An isoleucine in a surface loop marks this site on Prophage pi2 protein 38. In the sequence it falls between a glutamate-rich helix and a strand, and a proline-rich loop lies nearby in the fold.

Target sequence: MKLVEFAELLTETGLIIQYHSFKKGQAPNPPYVVYTAGRPVVQLGDNQQEFKVDTVIVELVTDKKELALEEKLENLLNQSKFFFEKEDETYIDSEELFVVTYSVYLY

Starting antibody Fv: VH: QVQLVQSGAEVKKPGSSVKVSCKASGYTSTNSNIHWVRQAPGQGLEWIGVINPEYGSTAYNQKFKGRATITADKSTSTAYMELSSLRSEDTAVYYCAREGEREDGYYIIFGVWGQGTLVTVSS VL: QIQLTQSPSSLSASVGDRVTITCSASSSVLSLYWYQQKPGKAPKAWIYKASNLLSGVPSRFSGSGSGTDYTLTISSLQPEDFATYYCQQPVTMFLTFGGGTKVEIK

In silico complex, binder last:
């Protein structure tokens, strides 16, 4: 499964890695990474055949802005040959957390 | 090779606290996470929590939240697990375990375990 | 939280027997790991990613499964295989072990 292979890649960050939500007040203390399966994207191939691309949503959660940690994760993704997009950064005021989101495409 | 060496056995009274240490020895250039797992006599394995020694981030099994505190000292390559408000049910062998390396094809497997620390809670 | 249910909880078998133990997850897991533990010793990693043997694990061991249902099989039980076997689901902050399967000599 490509998701399992991707999850193994994330362990190279050395961070606490969580698959899926951390509901019910069980979130780790930052920094940590959450990853979940995104909705597959349907694309047309060169021959106009439809195919699905699985996606992973990756969230880097920190309690202060951690540029070096973002660079570490992004370098890891770049070296992996997976396509990814860095989404907007979100600050969650009530939790005092930074959340940097990446969309990764598992071709 | 990395070895994890734990502190010695302890006998504690109900209501007290215990702090178990776990020192990594050998070559340890990685920032691998350290987990704590316990095993009551004749029972299975129960995960307590995890620490990332580099950043100090932690996560706990909800069963132990509020009683367990996991810490690390990077300068001595030592992790600690403290369990407070001890009860007789906390009598167990407490293990530390290190996450495996990608080089071995692992996806977060406990490849290196400490020898275990018996904690006995009795009046 | 994902619960892992191992079956049977214990079994008695003779040297040479084929032994199969199961681990069922309450919901689909990414992968599954197996540990062997002998009395008085820490567990040892045994099988990773459902079917891959750790270095030094005899080839008579095998693992299979996906999603919610996983098995560990010993094709011809040997005296050194009498131990308790635990399954474990990998990385979440809700790490869990199965209850264990004790394999005893008949």
């Amino acid at each position: 499964m490509k998701l399992v292979e991707f999850a193994e890649l994330l362990t190279e960050t050395g961070l606490i890695i969580q698959y899926h939500s951390f509901k019910k007040g069980q979130a780790p203390n930052p920094p940590y990474v959450v990853y979940t399966a995104g909705r597959p994207v349907v694309q047309l191939g060169d021959n106009q055949q439809e195919f699905k691309v699985d996606t992973v949503i990756v969230e880097l959660v920190t309690d202060k802005k951690e540029l070096a940690l973002e660079e570490k994760l992004e370098n890891l993704l770049n070296q992996s040959k997976f396509f990814f997009e860095k989404e907007d950064e979100t600050y969650i005021d009530s939790e005092e957390l930074f959340v940097v989101t990446y969309s990764v495409y598992l071709y | 090779q990395v070895q994890l060496v734990q502190s010695g056995a302890e006998v504690k009274k109900p209501g007290s606290s215990v702090k178990v240490s776990c020192k990594a020895s050998g070559y340890t250039s990685t920032n691998s996470n350290i987990h704590w797992v316990r095993q009551a006599p004749g029972q299975g394995l129960e995960w307590i929590g995890v620490i990332n020694p580099e950043y100090g981030s932690t996560a706990y099994n909800q069963k132990f939240k509020g009683r367990a505190t996991i810490t690390a000292d990077k300068s001595t390559s030592t992790a600690y697990m403290e369990l407070s408000s001890l009860r007789s049910e906390d009598t167990a062998v407490y293990y530390c375990a290190r996450e495996g390396e990608r080089e071995d094809g692992y996806y977060i497997i406990f490849g290196v375990w400490g020898q275990g620390t018996l904690v006995t809670v009795s009046s | 939280q994902i619960q892992l249910t191992q079956s049977p909880s214990s079994l008695s078998a003779s040297v040479g027997d084929r032994v199969t133990i199961t681990c069922s997850a309450s919901s689909s897991v990414l992968s599954l790991y197996w540990y062997q533990q002998k009395p008085g010793k820490a567990p040892k990693a045994w099988i990773y990613k459902a079917s891959n043997l750790l270095s030094g694990v005899p080839s008579r061991f095998s693992g299979s499964g996906s999603g919610t249902d996983y098995t560990l099989t010993i094709s011809s039980l040997q005296p050194e295989d009498f131990a308790t076997y635990y399954c474990q689901q990998p990385v979440t902050m809700f790490l869990t072990f199965g209850g264990g399967t004790k394999v005893e000599i008949k």

Residues are numbered sequentially along each chain, and those of the antibody are marked VH or VL. All structures and binding effects here are computed rather than measured, so they may be mistaken.

## VH Y55R and S57T

In CDR-H2, VH Tyr55 rests against target Leu15, Pro31 and Leu69, while VH Ser57 touches Pro30 and Pro31 and hydrogen-bonds to the latter's backbone. What do Y55R and S57T do? Predicted affinity is far lower, and no reliable complex emerges. A charge on this nonpolar patch or crowding by the added methyl could be responsible.

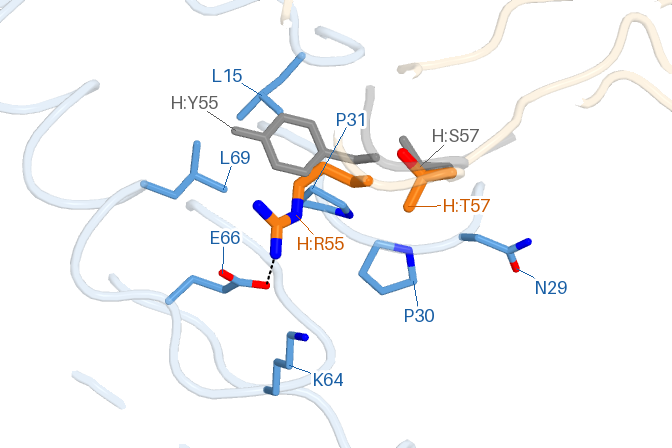
VH S57T and Y55R near target Leu15, Pro31 and Leu69, with old side chains gray, new ones orange and target residues blue. Here and below, any dashes link polar atoms that lie close in one sampled model; a bond that most other predictions lack is treated as absent in the text.

## VH V50Q and Y107F

VH Val50 meets target Ile16, and VH Tyr107 lies against target Glu8 and Thr11. How does a V50Q, Y107F mutant fare? It has much lower predicted affinity. Its placement is uncertain, though a polar amide seems a poor partner for isoleucine.

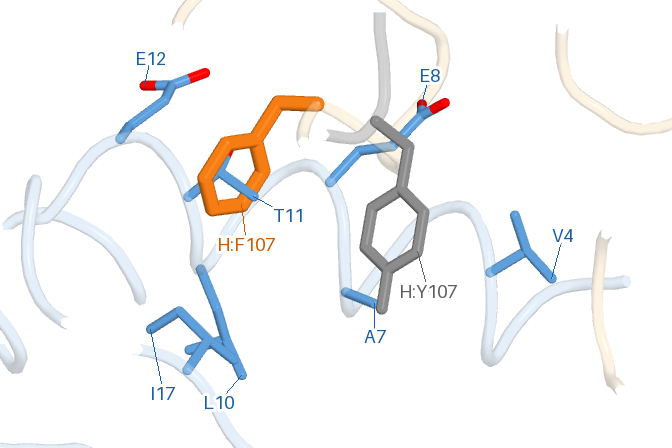
VH Y107F, overlaid on the parent's pose, near target Glu8 and Thr11.

## VH N33W and Y107W, VL T92V

VH Asn33 grazes target residues 14–16, VL Thr92 grazes 17–19, and VH Tyr107 sits on the helix. What follows from VH N33W and Y107W with VL T92V? Predicted affinity falls steeply. There is no dependable structure, but the tryptophans may be too bulky.

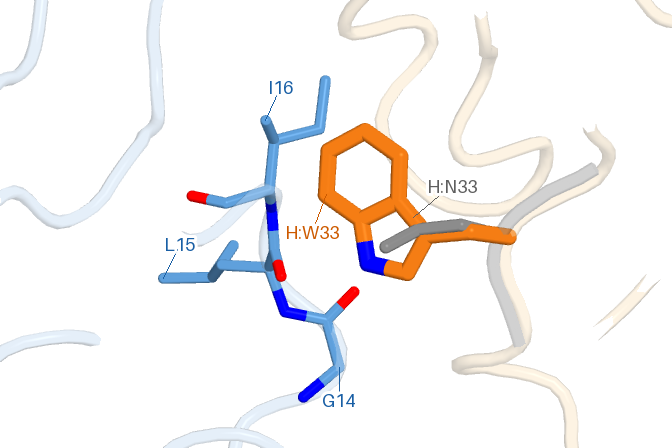
VH N33W, overlaid on the parent's pose, beside target Gly14, Leu15 and Ile16.

## VH N31D, R102G and I108L

VH Asn31 has no lasting contact, VH Arg102 forms a salt bridge with target Glu12, and VH Ile108 touches target Thr11. What about N31D, R102G and I108L? Predicted affinity is lower, with the binding geometry unresolved. A more negative antibody plausibly suits the acidic helix less well.

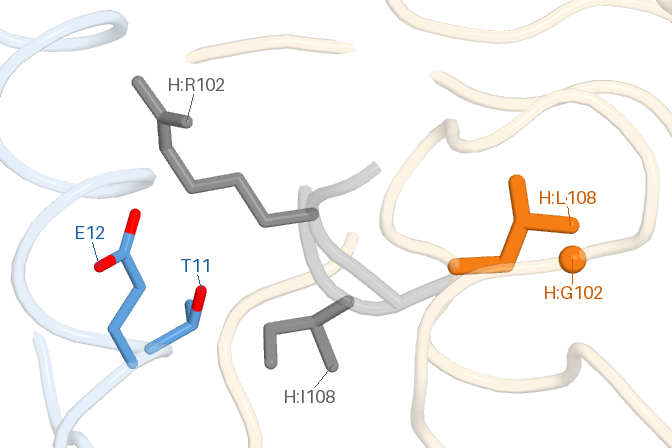
VH R102G and I108L, overlaid on the parent's pose, near target Thr11 and Glu12.

## VH Y55I, R102K and G105I

VH Tyr55 covers the nonpolar patch, VH Arg102 pairs with target Glu12, and VH Gly105 brushes target Glu8. Where do Y55I, R102K and G105I leave us? At far lower predicted affinity, so the starting design remains the parent. Without a trustworthy complex, we can only suspect isoleucine's branched shape or a strained CDR-H3.

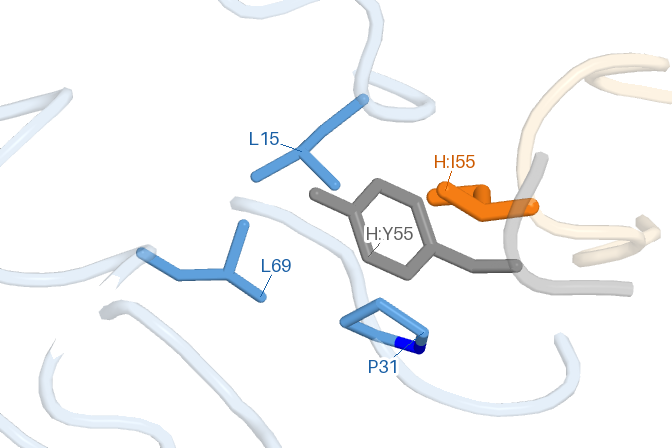
VH Y55I beside target Leu15, Pro31 and Leu69.

## VL V91F and M93L

In CDR-L3, VL Val91 skims target residues 17–19 and Tyr35, while VL Met93 contacts target Gln18, Phe22, Gln26 and Pro28. What comes of V91F with M93L? Predicted affinity is higher, and this mutant becomes the parent.

VL Phe91 reaches target Ala7 and makes a backbone-to-backbone hydrogen bond with Tyr19. VL Leu93 keeps target Phe22 and bonds through its backbone to Gln18. VL Lys49 gains target Val4, although VH Arg102 loses Glu12. Closer pairing with the strand probably helps, but neither substitution can be credited alone.

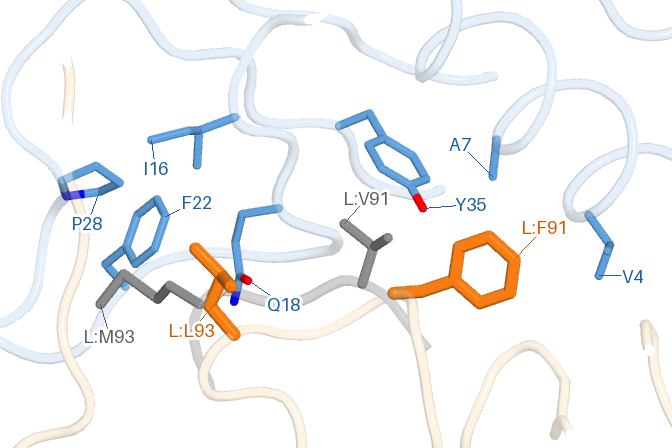
VL M93L and V91F among target Ala7, Gln18 and Phe22.

## VL T92I

VL Thr92 only brushes target Gln18 and Tyr19. Does T92I matter? Predicted affinity is essentially unchanged, and the parent stays. Isoleucine finds no steady partner, suggesting that this side chain contributes little.

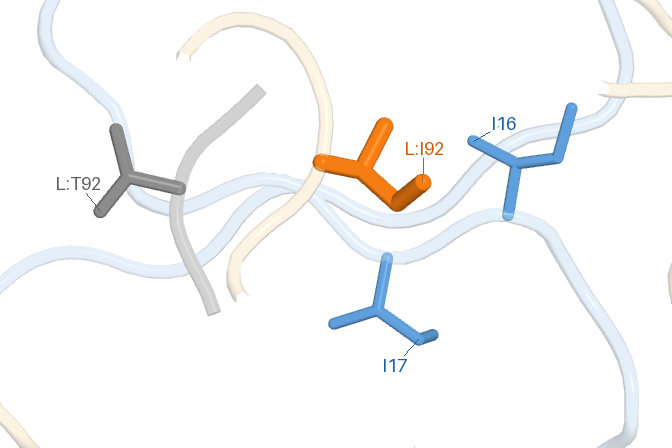
VL T92I near target Ile16 and Ile17, with the parent overlaid on the mutant's pose.

## VH Y55M

What if Y55M replaces the VH ring lying on target Leu15, Pro31 and Leu69? Predicted affinity holds level, and tyrosine is retained. Methionine still covers both leucines, which may be enough, even though it and VH Ser57 lose target Pro31.

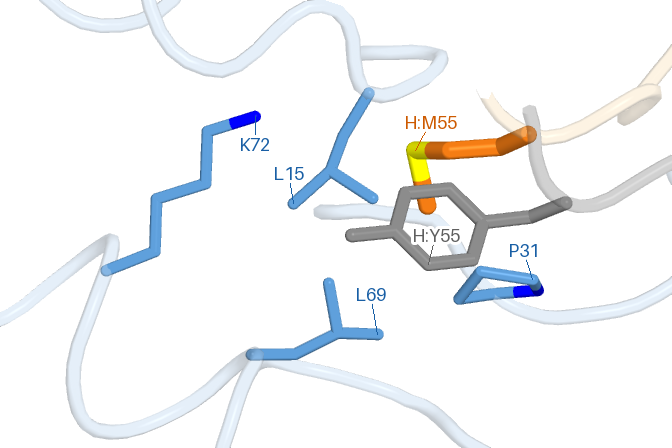
VH Y55M near target Leu15, Pro31, Leu69 and Lys72.

## VH S57D

VH Ser57 touches target Pro31 and hydrogen-bonds to its backbone. How does S57D compare? Its predicted affinity is much lower. No clear binding mode emerges, but a larger, charged group probably fits badly against proline and backbone carbonyls.

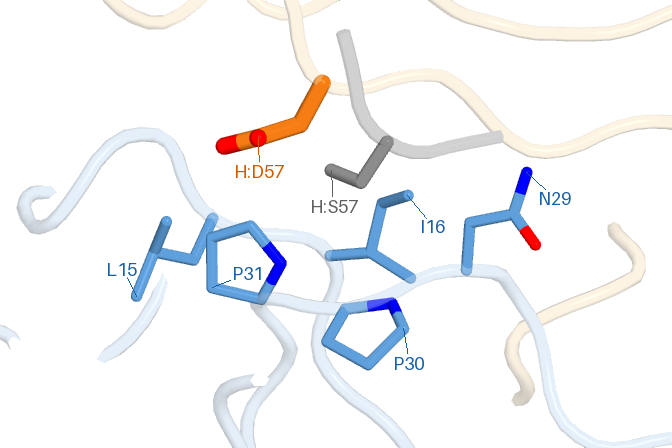
VH S57D beside target Asn29, Pro30 and Pro31.

## VH N52S

VH Asn52 hydrogen-bonds to the backbone of target Gly14. What happens when N52S shortens it? Predicted affinity is far higher, making this the new parent. Serine keeps the bond, while VH Tyr55 now settles on target Gly14 and hydrogen-bonds to Lys72 and the Thr13 backbone. The smaller residue seemingly lets CDR-H2 sit closer.

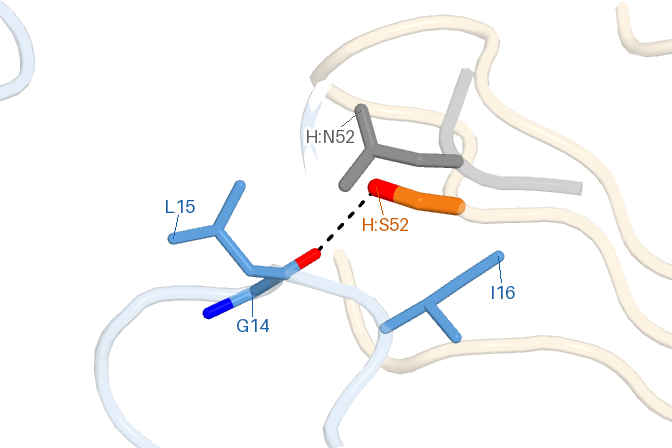
VH N52S beside target Gly14, Leu15 and Ile16.

## VH V50F, S57L and T58S

VH Val50 contacts target Ile16, VH Ser57 meets target Pro30 and Pro31, and VH Thr58 hydrogen-bonds to target Asn29. What would you expect from V50F, S57L and T58S? Predicted affinity drops sharply. The mutant cannot be placed reliably, and added bulk at VH 50 or 57 is a plausible cause.

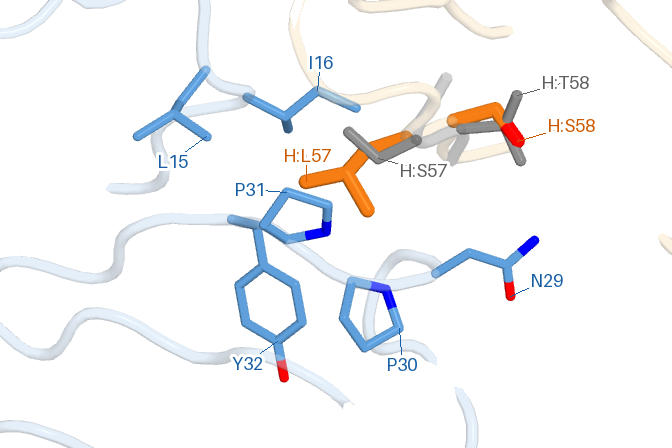
VH S57L and T58S, overlaid on the parent's pose, near target Asn29, Pro30 and Pro31.

## VH E99R and I109Q, VL L54E

VH Glu99, VH Ile109 and VL Leu54 have no persistent target contacts. Do VH E99R and I109Q with VL L54E change anything? They give higher predicted affinity, and all are carried forward.

VH Arg99 lies against target Thr11, hydrogen-bonds to it and forms a salt bridge with Glu12. VH Tyr106 gains target Glu8 and Leu9, and the VH Tyr107 backbone bonds to Thr11. The other new residues make no steady contact, so charge reversal beside the acidic helix is the likeliest explanation, though it is not tested alone.

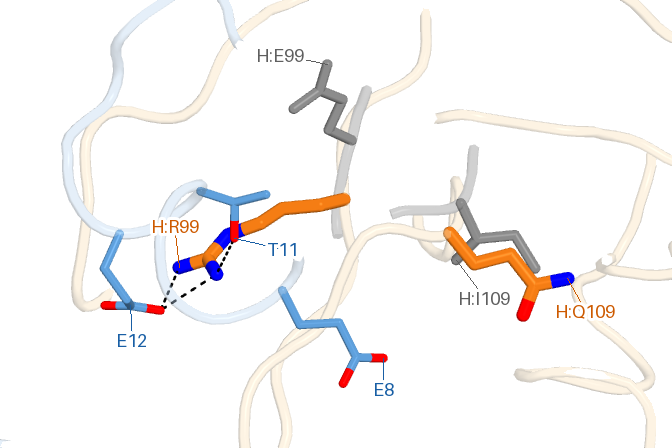
VH E99R and I109Q with target Glu8, Thr11 and Glu12.

## VL F94M

VL Phe94 leans on target Gln26. What is the effect of F94M? Predicted affinity is about the same, and the parent stands. The contact disappears, so it is probably worth little.

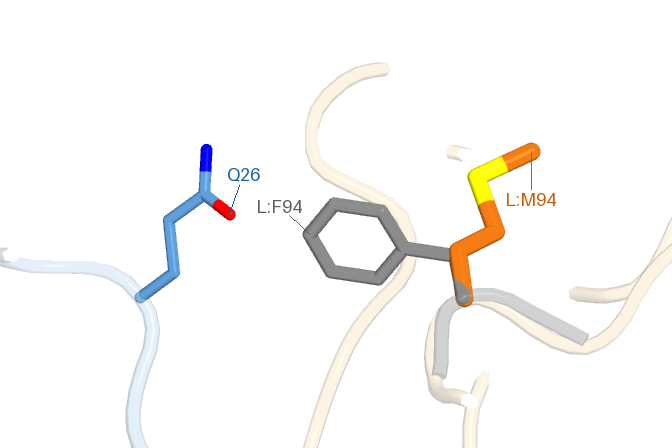
VL F94M beside target Gln26.

## VH V50I

VH Val50 sits against target Ile16. Does the extra carbon of V50I register? Predicted affinity hardly moves, and valine stays. Isoleucine makes the same contact, consistent with a position suited to modest aliphatic side chains.

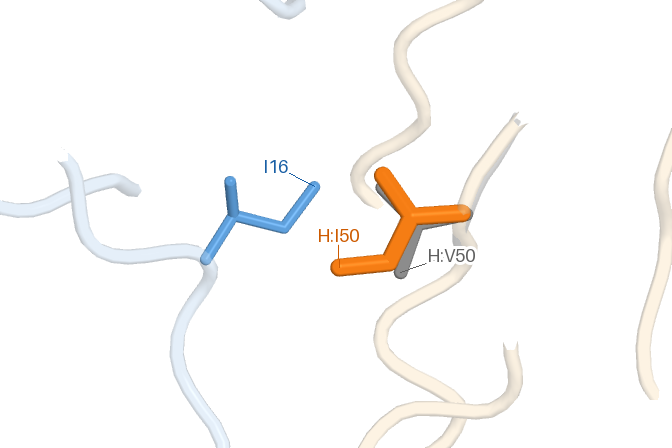
VH V50I beside target Ile16.

## VH R99E and VL F91V

VH Arg99 engages target Thr11 and Glu12, and VL Phe91 engages target Val4, Ala7 and Tyr19. What if R99E and F91V restore the starting residues? Predicted affinity is far lower than the parent's. The glutamate has no stable contact and the valine only skims the strands. At least one of the replaced residues evidently matters, but their shares cannot be separated.

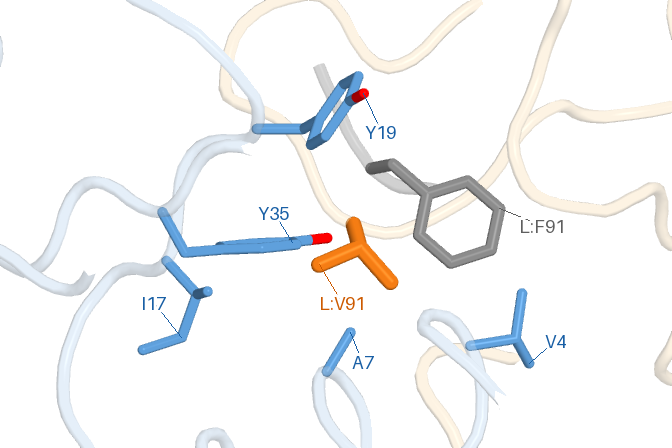
VL F91V near target Val4, Ala7 and Tyr19.

## VH S57Y

VH Ser57 now touches target Asn29 and Pro31, bonding to the proline's backbone. And S57Y? Much lower predicted affinity results. Tyrosine contacts target Leu15 and Pro31 without that bond, VH Tyr55 loses Pro31, and VH Thr58 loses its backbone pairing with Asn29. Since Y55M shed the serine's bond harmlessly, bulk displacing the loop seems the better explanation.

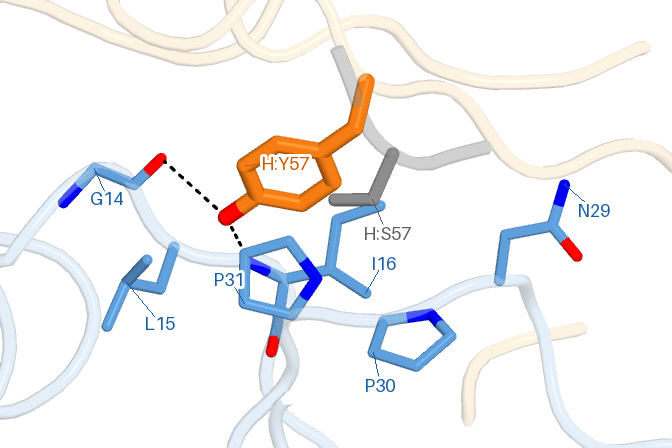
VH S57Y near target Leu15, Asn29 and Pro31.

## VH T30V and T58Q

VH Thr30 scarcely reaches target Glu12, while VH Thr58 bonds to target Asn29 through side chain and backbone. How do T30V and T58Q fare? Predicted affinity is comparable, and the parent is kept. VH Val30 stays marginal, and VH Gln58 retains a bond from its backbone to Asn29, so the threonine side chain appears dispensable.

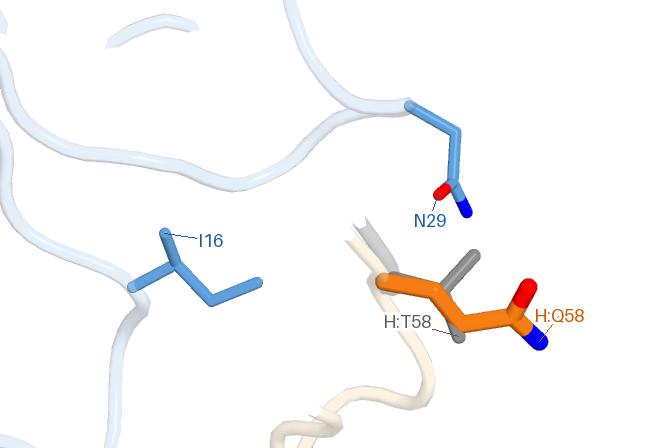
VH T58Q near target Ile16 and Asn29.

## VH N33L and G56W, VL L30F

VH Asn33 bonds to the target's Leu15 backbone, VH Gly56 grazes target Asn29, and VL Leu30 contacts target Leu3, Tyr19 and Tyr35. What do N33L, G56W and L30F bring? Predicted affinity is lower, so none is kept. VH Leu33 trades the hydrogen bond for contact with target Leu15 and Ile16, VH Trp56 finds no steady partner, and VL Phe30 exchanges target Tyr35 for Val4. Either trade, or the loss of a flexible glycine, could account for this.

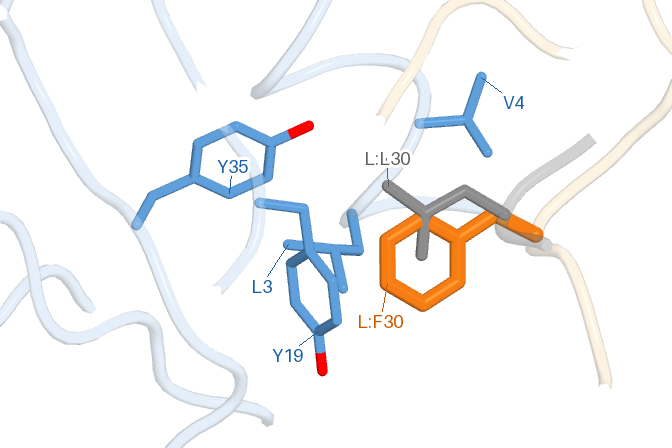
VL L30F among target Leu3, Val4, Tyr19 and Tyr35.

## What this target wants

The best design carries VH N52S, E99R and I109Q with VL L54E, V91F and M93L, and its predicted affinity is far higher than the starting design's.

Its sequence: VH: QVQLVQSGAEVKKPGSSVKVSCKASGYTSTNSNIHWVRQAPGQGLEWIGVISPEYGSTAYNQKFKGRATITADKSTSTAYMELSSLRSEDTAVYYCARRGEREDGYYIQFGVWGQGTLVTVSS VL: QIQLTQSPSSLSASVGDRVTITCSASSSVLSLYWYQQKPGKAPKAWIYKASNLESGVPSRFSGSGSGTDYTLTISSLQPEDFATYYCQQPFTLFLTFGGGTKVEIK

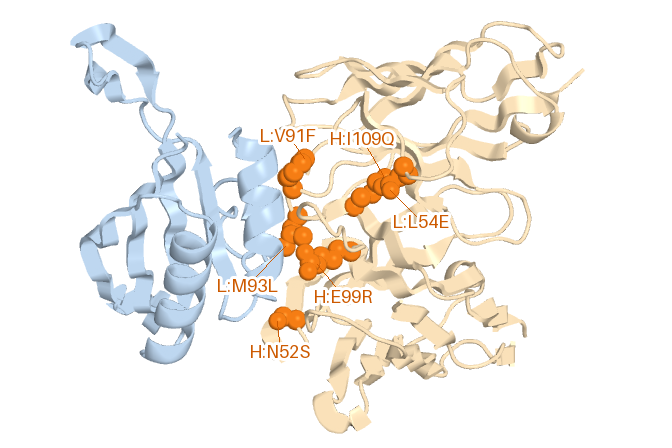
The final complex, with the target pale blue, the antibody pale orange and side chains that differ from the start as orange spheres.

Against the target's loops, the predictions favor small polar residues in CDR-H2. Serine at VH 52 gives the clearest individual gain, and every mutant replacing VH Ser57 fares far worse. Around these, they favor valine or isoleucine at VH 50 for target Ile16, and tyrosine or methionine at VH 55 for target Leu15 and Leu69.

On the evidence of combined substitutions, they also favor arginine at VH 99 facing target Thr11 and Glu12, and phenylalanine at VL 91 over target Val4 and Ala7, with the backbones of VL Phe91 and Leu93 bonded to the strand. VH 58, VL 92 and VL 94 tolerate some change. The predictions argue against bulk or negative charge at VH 57 and, less certainly, against large or polar residues at VH 50, replacing VH Asn33, and added negative charge facing the acidic helix.